# Redesigning a nanobody against a hemerythrin-like protein

The target was a hemerythrin-like domain-containing protein from Azospirillum, possibly a single domain of it.

Target sequence: MQAISQTGRLINEDHDRTAALLNRLETHLEQAEARGIPALDEEVRALVADLNTELESELTTHFDFEERVLFPLIADSGGHEMVQHLFNEHEVMRPIGRRLQRYCALALRDGFDEDSYGAFVHFGWDILDRLERHLQIEETAFLLAVEALMLNNPDLDAKIAAGYRAS

Starting nanobody, numbered sequentially along the chain: QVQLQESGGGLVQAGGSLRLSCAASGTIFENNPMGWYRQAPGKEREFVATIYLRGHPLYADSVKGRFTISRDNAKNTVYLQMNSLKPEDTAVYYCAVDDYASDDLYYWGQGTQVTVSS

The predicted pose of the binder on its target:
Amino acid sequence: MQAISQTGRLINEDHDRTAALLNRLETHLEQAEARGIPALDEEVRALVADLNTELESELTTHFDFEERVLFPLIADSGGHEMVQHLFNEHEVMRPIGRRLQRYCALALRDGFDEDSYGAFVHFGWDILDRLERHLQIEETAFLLAVEALMLNNPDLDAKIAAGYRAS
Amino acid sequence: QVQLQESGGGLVQAGGSLRLSCAASGTIFENNPMGWYRQAPGKEREFVATIYLRGHPLYADSVKGRFTISRDNAKNTVYLQMNSLKPEDTAVYYCAVDDYASDDLYYWGQGTQVTVSS
């Protein structure tokens, strides 16, 4: 959905950026069986570097902000079950995303070999499927709850949006 | 709770086919990739195939083109269709779900024996 609150728009922007990166990853992974182990040309290096950066941001900055700031607000508004589910998904995704991030960092340094590319493909598919499902929940039920709260509380919206940008 | 029950193993001549099934219970099946591994006597367990939540398969090189993994989420069941079987495919086949909290911990089935004779 397209949010109109300040906070909702920032969430939309982050999800759009993450979704675009996930589409690039999926395209790469779908071609991996035919391609074999890739050299780190400009395109592959850019993908791997963007994954390394975005996984760091997502697993630390974005998950932590949601858990510290947004989830308590939504829980207090009657969304306890939803935010508990989202929190549990964060806990599963953190170690998987960390493994993928480490293989991205190794590839940027040393390139891929058979073992490291196999791990990249495996953790790549796993995190892709999980994060895409996670974002779908966040763009639907979660964002609706955030939007309802922020549109009814414009001073809170401005405060939360400022904290979101600073995080 | 997670329970994994393999079936469909047996004795088959080289060139033949078998279809393995893995029935699962609990919610872990719905939310995790499912895999098949195999272990021949005196060898380490080796990866055979994984199917991810959106249905994309991944295969070991040794089985590509001969084996097909699929999942039926309504039945909580994963299948491994094995065609053009070779004596080298003889092994105990295990259905597996990875525990992402630890790389050393998997939910495993009991295994089903596949024996391919010359």

All structures and effects described here came from computation, and none was measured in an experiment.

1. Asp103→Tyr, in the nanobody's CDR3, had a negative predicted effect, so the starting design remained the incumbent, the best design so far. The replacement traded a small, negatively charged side chain for a large aromatic one. Neither version could be placed reliably on the target, which left no contacts to explain the difference.

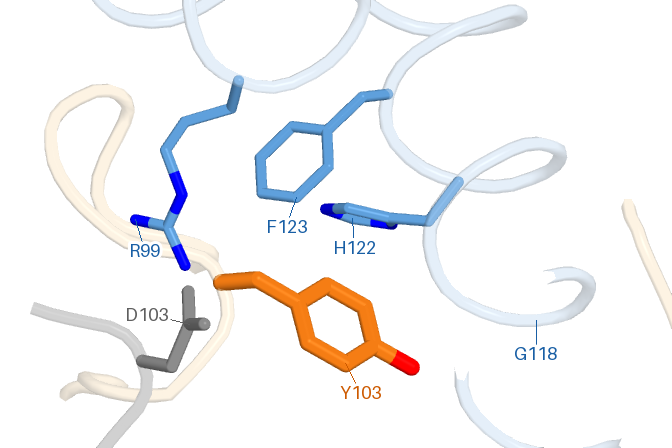
Asp103→Tyr with the old binder laid onto the new pose, showing the old side chain in gray, the new one in orange, and target residues Arg99, Gly118, His122 and Phe123 in blue. Here and below, any dashes link polar atoms that lie close in one sampled model; a bond that most other predictions lack is treated as absent in the text.

2. For Pro33→Glu in CDR1, the predicted effect was negative, and the variant was dropped. Proline restrains the backbone, whereas glutamate is flexible and charged, so both the shape and the chemistry of the loop could have changed. With the binding position uncertain before and after, the cause stayed open.

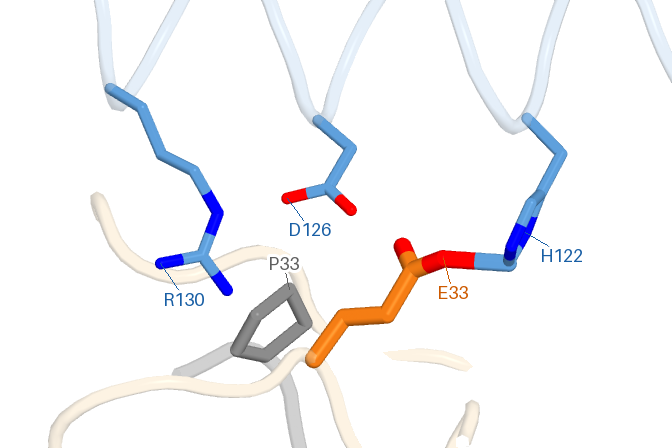
The binder's Pro33→Glu, drawn with target residues His122, Asp126 and Arg130.

3. Leu53→His in CDR2 came out negative in the prediction and was set aside. A hydrophobic side chain gave way to a polar ring, but the nanobody still found no dependable position on the target. No particular contact could be blamed.

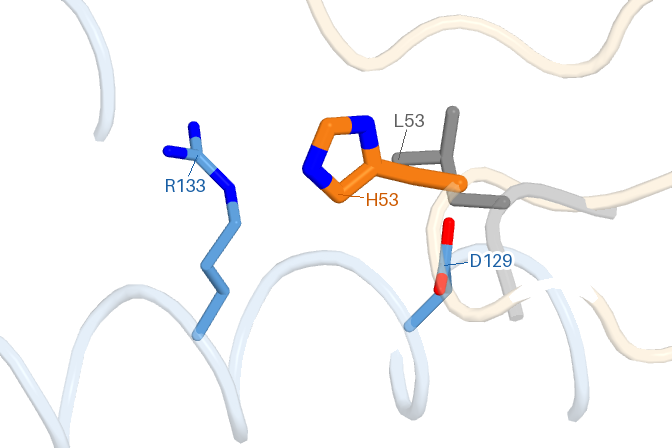
The binder's Leu53→His, drawn with target residues Asp129 and Arg133.

4. The predicted effect of Pro57→Thr in CDR2 was positive, and this variant became the incumbent. The nanobody now had a credible modelled position on the target, although Thr57 itself made no consistent contact there. Threonine restores the backbone NH that proline lacks and allows more conformations, so it may have let the neighboring CDR2 residues settle against the target.

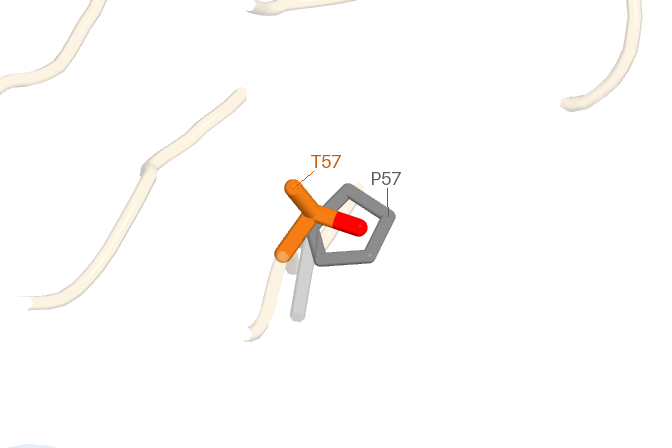
The binder's Pro57→Thr, with no target residue close enough to be drawn.

5. Phe29→Val in CDR1 had a positive predicted effect and was carried forward. Neither side chain was in regular contact with the target. Elsewhere, the binder's Asn32 gained a hydrogen bond to target Arg130, while the binder's Leu58 stopped resting against target Val121. The smaller hydrophobic residue may have let CDR1 shift enough to bring Asn32 within reach of its partner.

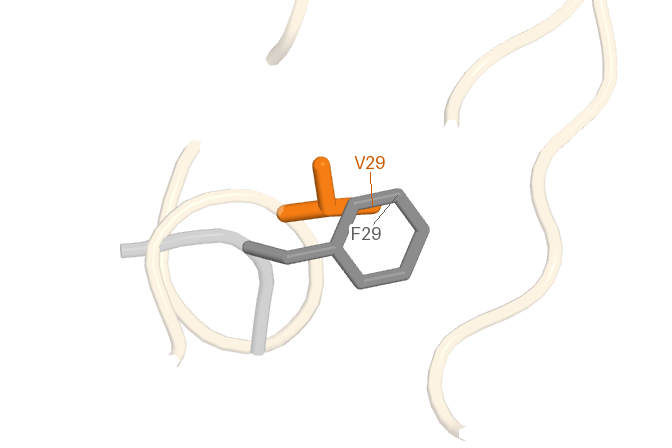
The binder's Phe29→Val, with no target residue near enough to appear.

6. With Leu105→His in CDR3, the predicted effect was essentially neutral, and the incumbent stayed. Leucine had only grazed target Arg99, and histidine made no lasting contact, while the binder's Leu58 returned to target Val121. Position 105 appeared to lie at the rim of the interface, where this change in polarity mattered little.

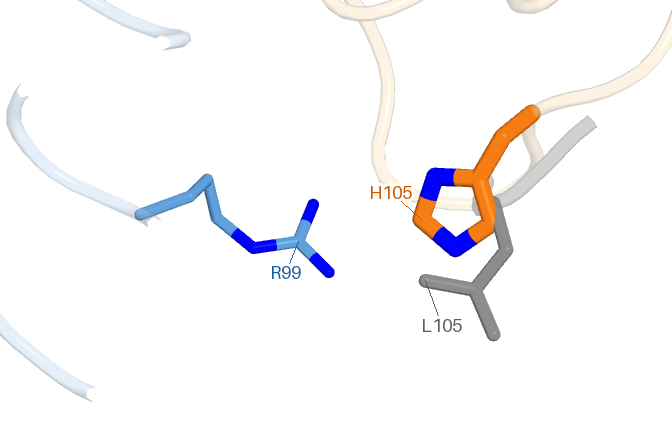
The binder's Leu105→His, drawn with target Arg99.

7. Glu30→Ser in CDR1 produced a positive predicted effect and joined the incumbent. Position 30 had no persistent target contact in either form, but several charge pairs appeared elsewhere. The binder's Arg54 formed salt bridges with target Glu26 and Asp129, and the binder's Asp104 formed one with target Arg99. A hydrogen bond from the binder's His56 to target Asp129 was lost. Removing a negative charge may have eased the approach to the target's acidic residues, or freed Arg54 to pair with them.

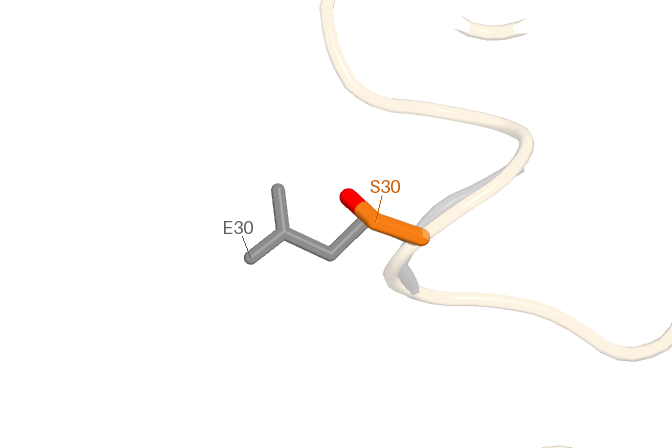
The binder's Glu30→Ser, with no target residue within drawing range.

8. The prediction for Tyr106→Leu in CDR3 was strongly negative, and tyrosine was retained. Neither residue engaged the target consistently. Even so, the binder's Tyr100 lost its packing against target Phe123, and the binder's Asp104 lost its salt bridge to target Arg99. Since both losses fell within CDR3, the aromatic ring probably helped support that loop in a way leucine could not.

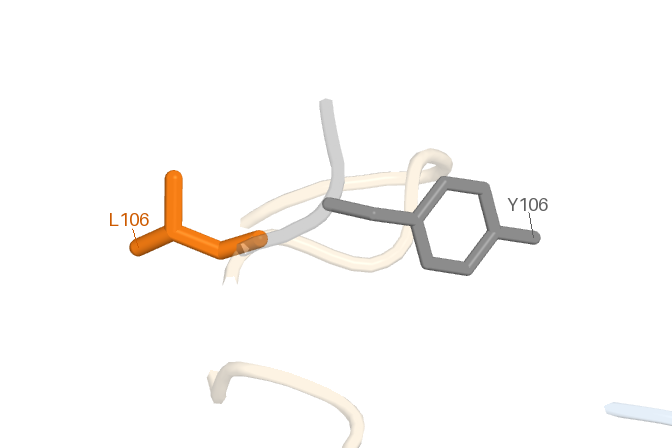
The binder's Tyr106→Leu, with no target residue close enough to be shown.

9. Arg54→His in CDR2 had a large negative predicted effect and was discarded. Arginine had formed salt bridges with target Glu26, Asp129 and Glu132, and it also lay against Asp129 and hydrogen-bonded to it through the backbone. Histidine leaned on target Asp129 and Arg133 and made a hydrogen bond to Arg133, but kept none of the salt bridges. Elsewhere, the binder's Tyr52 gained a hydrogen bond to the backbone of target His122, the binder's Leu58 met target Val121, and the bridge from binder Asp104 to target Arg99 broke. Shorter and mostly uncharged at neutral pH, histidine seemed a poor match for a cluster of three carboxylates.

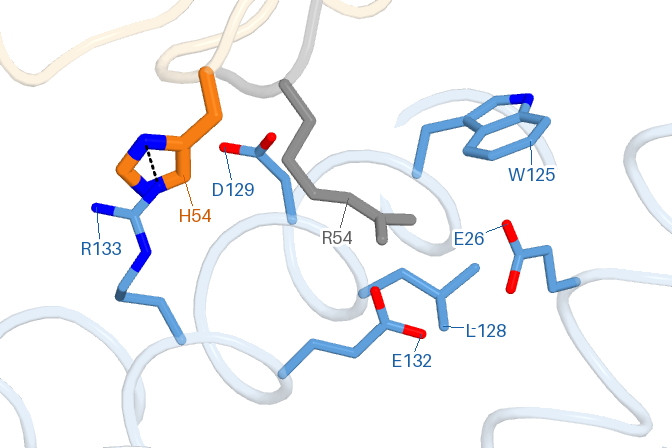
The binder's Arg54→His, drawn with target residues including Glu26, Asp129, Glu132 and Arg133.

10. For Asn32→Arg in CDR1, the predicted effect was sharply negative, leaving the incumbent in place. Asparagine had hydrogen-bonded to target Arg130, whereas arginine only brushed it. The binder's Tyr100 picked up a hydrogen bond to that same target residue but lost its packing against target Phe123. The long side chain probably fitted badly where a compact amide had served, and placing one positive charge near another may have added to the cost.

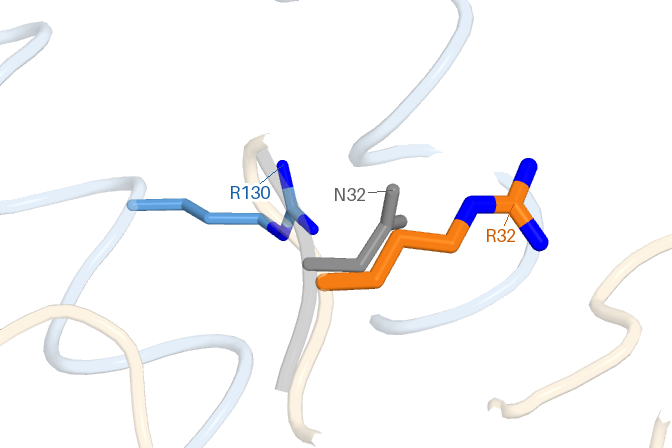
The binder's Asn32→Arg, drawn with target Arg130.

11. Asn32→Tyr gave a strongly negative predicted effect and was not kept. The hydrogen bond to target Arg130 again dwindled to a glancing contact. The binder's Arg54 lost its salt bridges to target Glu26 and Asp129 while packing against Glu132, and the binder's His56 formed hydrogen bonds to Glu26 and Asp129 instead. The binder's Tyr100 also lost a hydrogen bond to target Asp126. Tyrosine is uncharged, so repulsion could not explain both results at position 32; excess bulk and the missing hydrogen bond were likelier common causes.

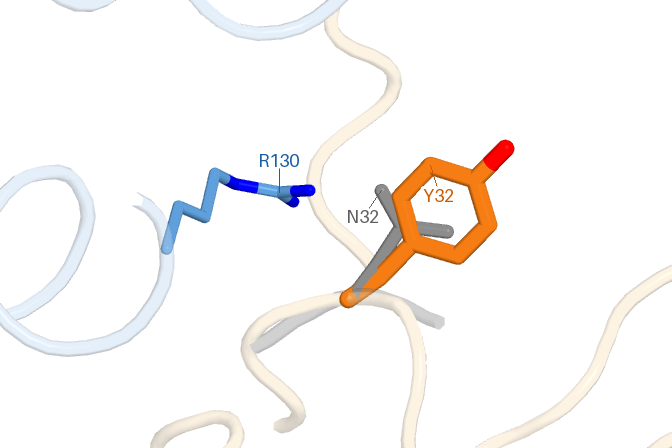
The binder's Asn32→Tyr, drawn with target Arg130.

12. Leu58→Arg in CDR2 was positive in its predicted effect, making this variant the new incumbent. Leucine had rested against target Glu33, while arginine lay against target Val121. In CDR3, the binder's Asp99 gained a backbone hydrogen bond to target Arg99, and the binder's Asp104 gave up its salt bridge to that residue. Arg58 formed no salt bridge of its own. Its long aliphatic stem may have suited the valine while leaving the charged tip in water, though the contacts did not settle the reason.

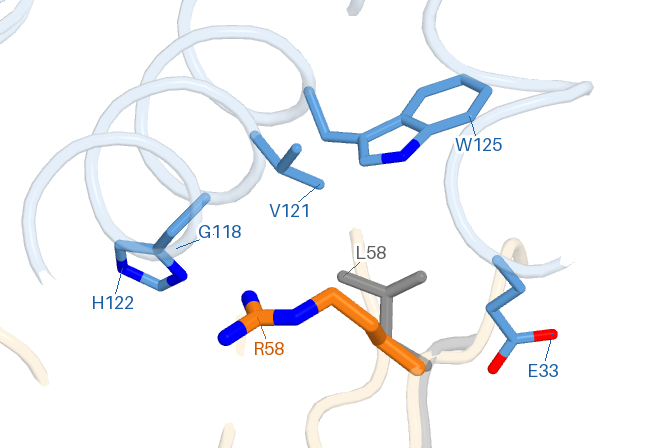
The binder's Leu58→Arg, drawn with target residues Glu33, Gly118, Val121, His122 and Trp125.

13. A negative predicted effect followed Ser102→Asp in CDR3, so serine stayed. Both residues made a backbone hydrogen bond to target Arg99, but aspartate added no salt bridge despite the opposite charge nearby. Meanwhile, the binder's Asp99 lost its own backbone hydrogen bond to that arginine. The loop already carried four aspartates, and a fifth may have disturbed it through repulsion.

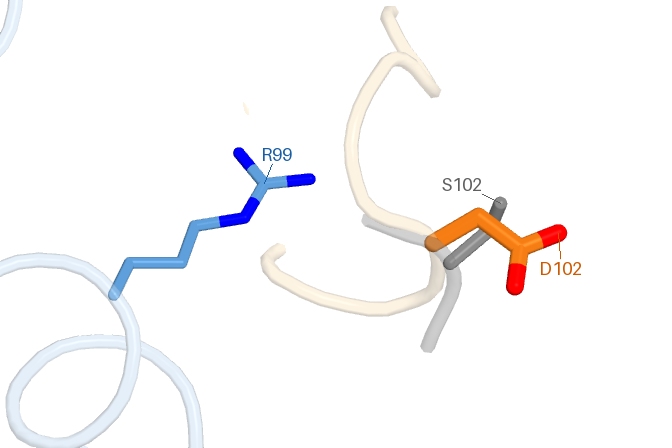
The binder's Ser102→Asp, drawn with target Arg99.

14. The predicted effect of Arg54→Trp was heavily negative, and the incumbent kept its arginine. Tryptophan preserved the backbone hydrogen bond to target Asp129 and lay against target Asp129 and Arg133, but all three salt bridges vanished. The binder's Tyr52 gained packing against target Asp126 and Asp129, and the binder's Gly55 gained a backbone hydrogen bond to Asp129. Three other binder-to-target contacts disappeared: Asn32 to Arg130, Leu53 to Asp129, and Asp99 to Arg99. As with histidine, a ring apparently could not substitute for a long, positively charged side chain at this acidic patch.

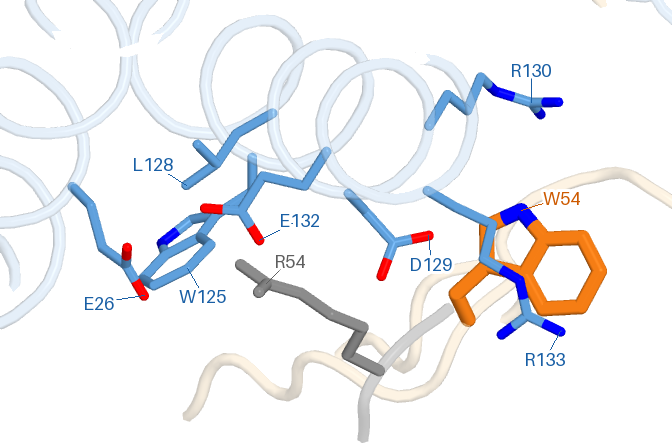
The binder's Arg54→Trp, drawn with target residues including Glu26, Asp129, Glu132 and Arg133.

15. Tyr59→Phe in CDR2 made no appreciable difference to the prediction, and the incumbent was unchanged. Tyrosine had made only faint contact with target Glu33, and phenylalanine hydrogen-bonded to it through the backbone. Such a bond needs no particular side chain, and the tyrosine hydroxyl appeared to contribute little.

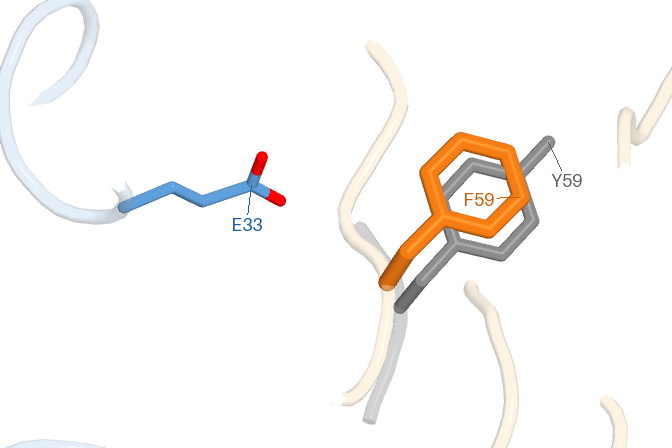
The binder's Tyr59→Phe, drawn with target Glu33.

The best design overall was variant 12, which carried Phe29→Val + Glu30→Ser + Pro57→Thr + Leu58→Arg. Its predicted binding was far better than that of the starting nanobody, and its interface was modelled with confidence.

Final sequence: QVQLQESGGGLVQAGGSLRLSCAASGTIVSNNPMGWYRQAPGKEREFVATIYLRGHTRYADSVKGRFTISRDNAKNTVYLQMNSLKPEDTAVYYCAVDDYASDDLYYWGQGTQVTVSS

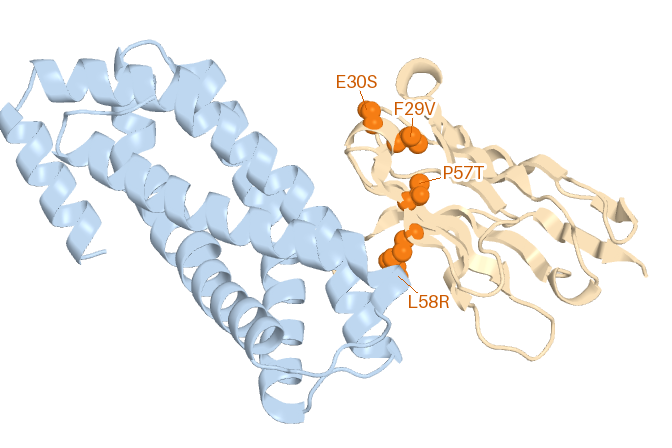
The whole final complex, with the target in pale blue, the binder in pale orange and the side chains that differ from the start as orange spheres.

On this helical surface, the predictions favored matching charges at two patches. The target's acidic Glu26, Asp129 and Glu132 called for a long, positive side chain, supplied by the binder's Arg54. The target's basic Arg99 and Arg102 paired with the binder's Asp103, with backbone hydrogen bonds from binder Asp99 and Ser102 also holding Arg99. Target Arg130 suited a compact polar partner, the binder's Asn32.

The models also placed aromatic residues able to form hydrogen bonds across the site. The binder's Tyr52 and His56 lay against target Trp125, with Tyr52 also engaging His122. The binder's Tyr100 covered target Pro95 and Ile96 and bonded to Asp126 and Arg130. These three binder positions were never varied, so their preferences remained untested. Nearby, the binder's Pro33, Leu53 and Arg58 provided packing against target Asp126, Arg130 and Val121, respectively.

Behind the contacts, the predictions favored valine at binder position 29, a small neutral residue at 30, threonine over proline at 57, and tyrosine at 106, none of which steadily touched the target. They argued against rings in place of Arg54, bulky side chains at 32, leucine at 106 and an extra negative charge at 102.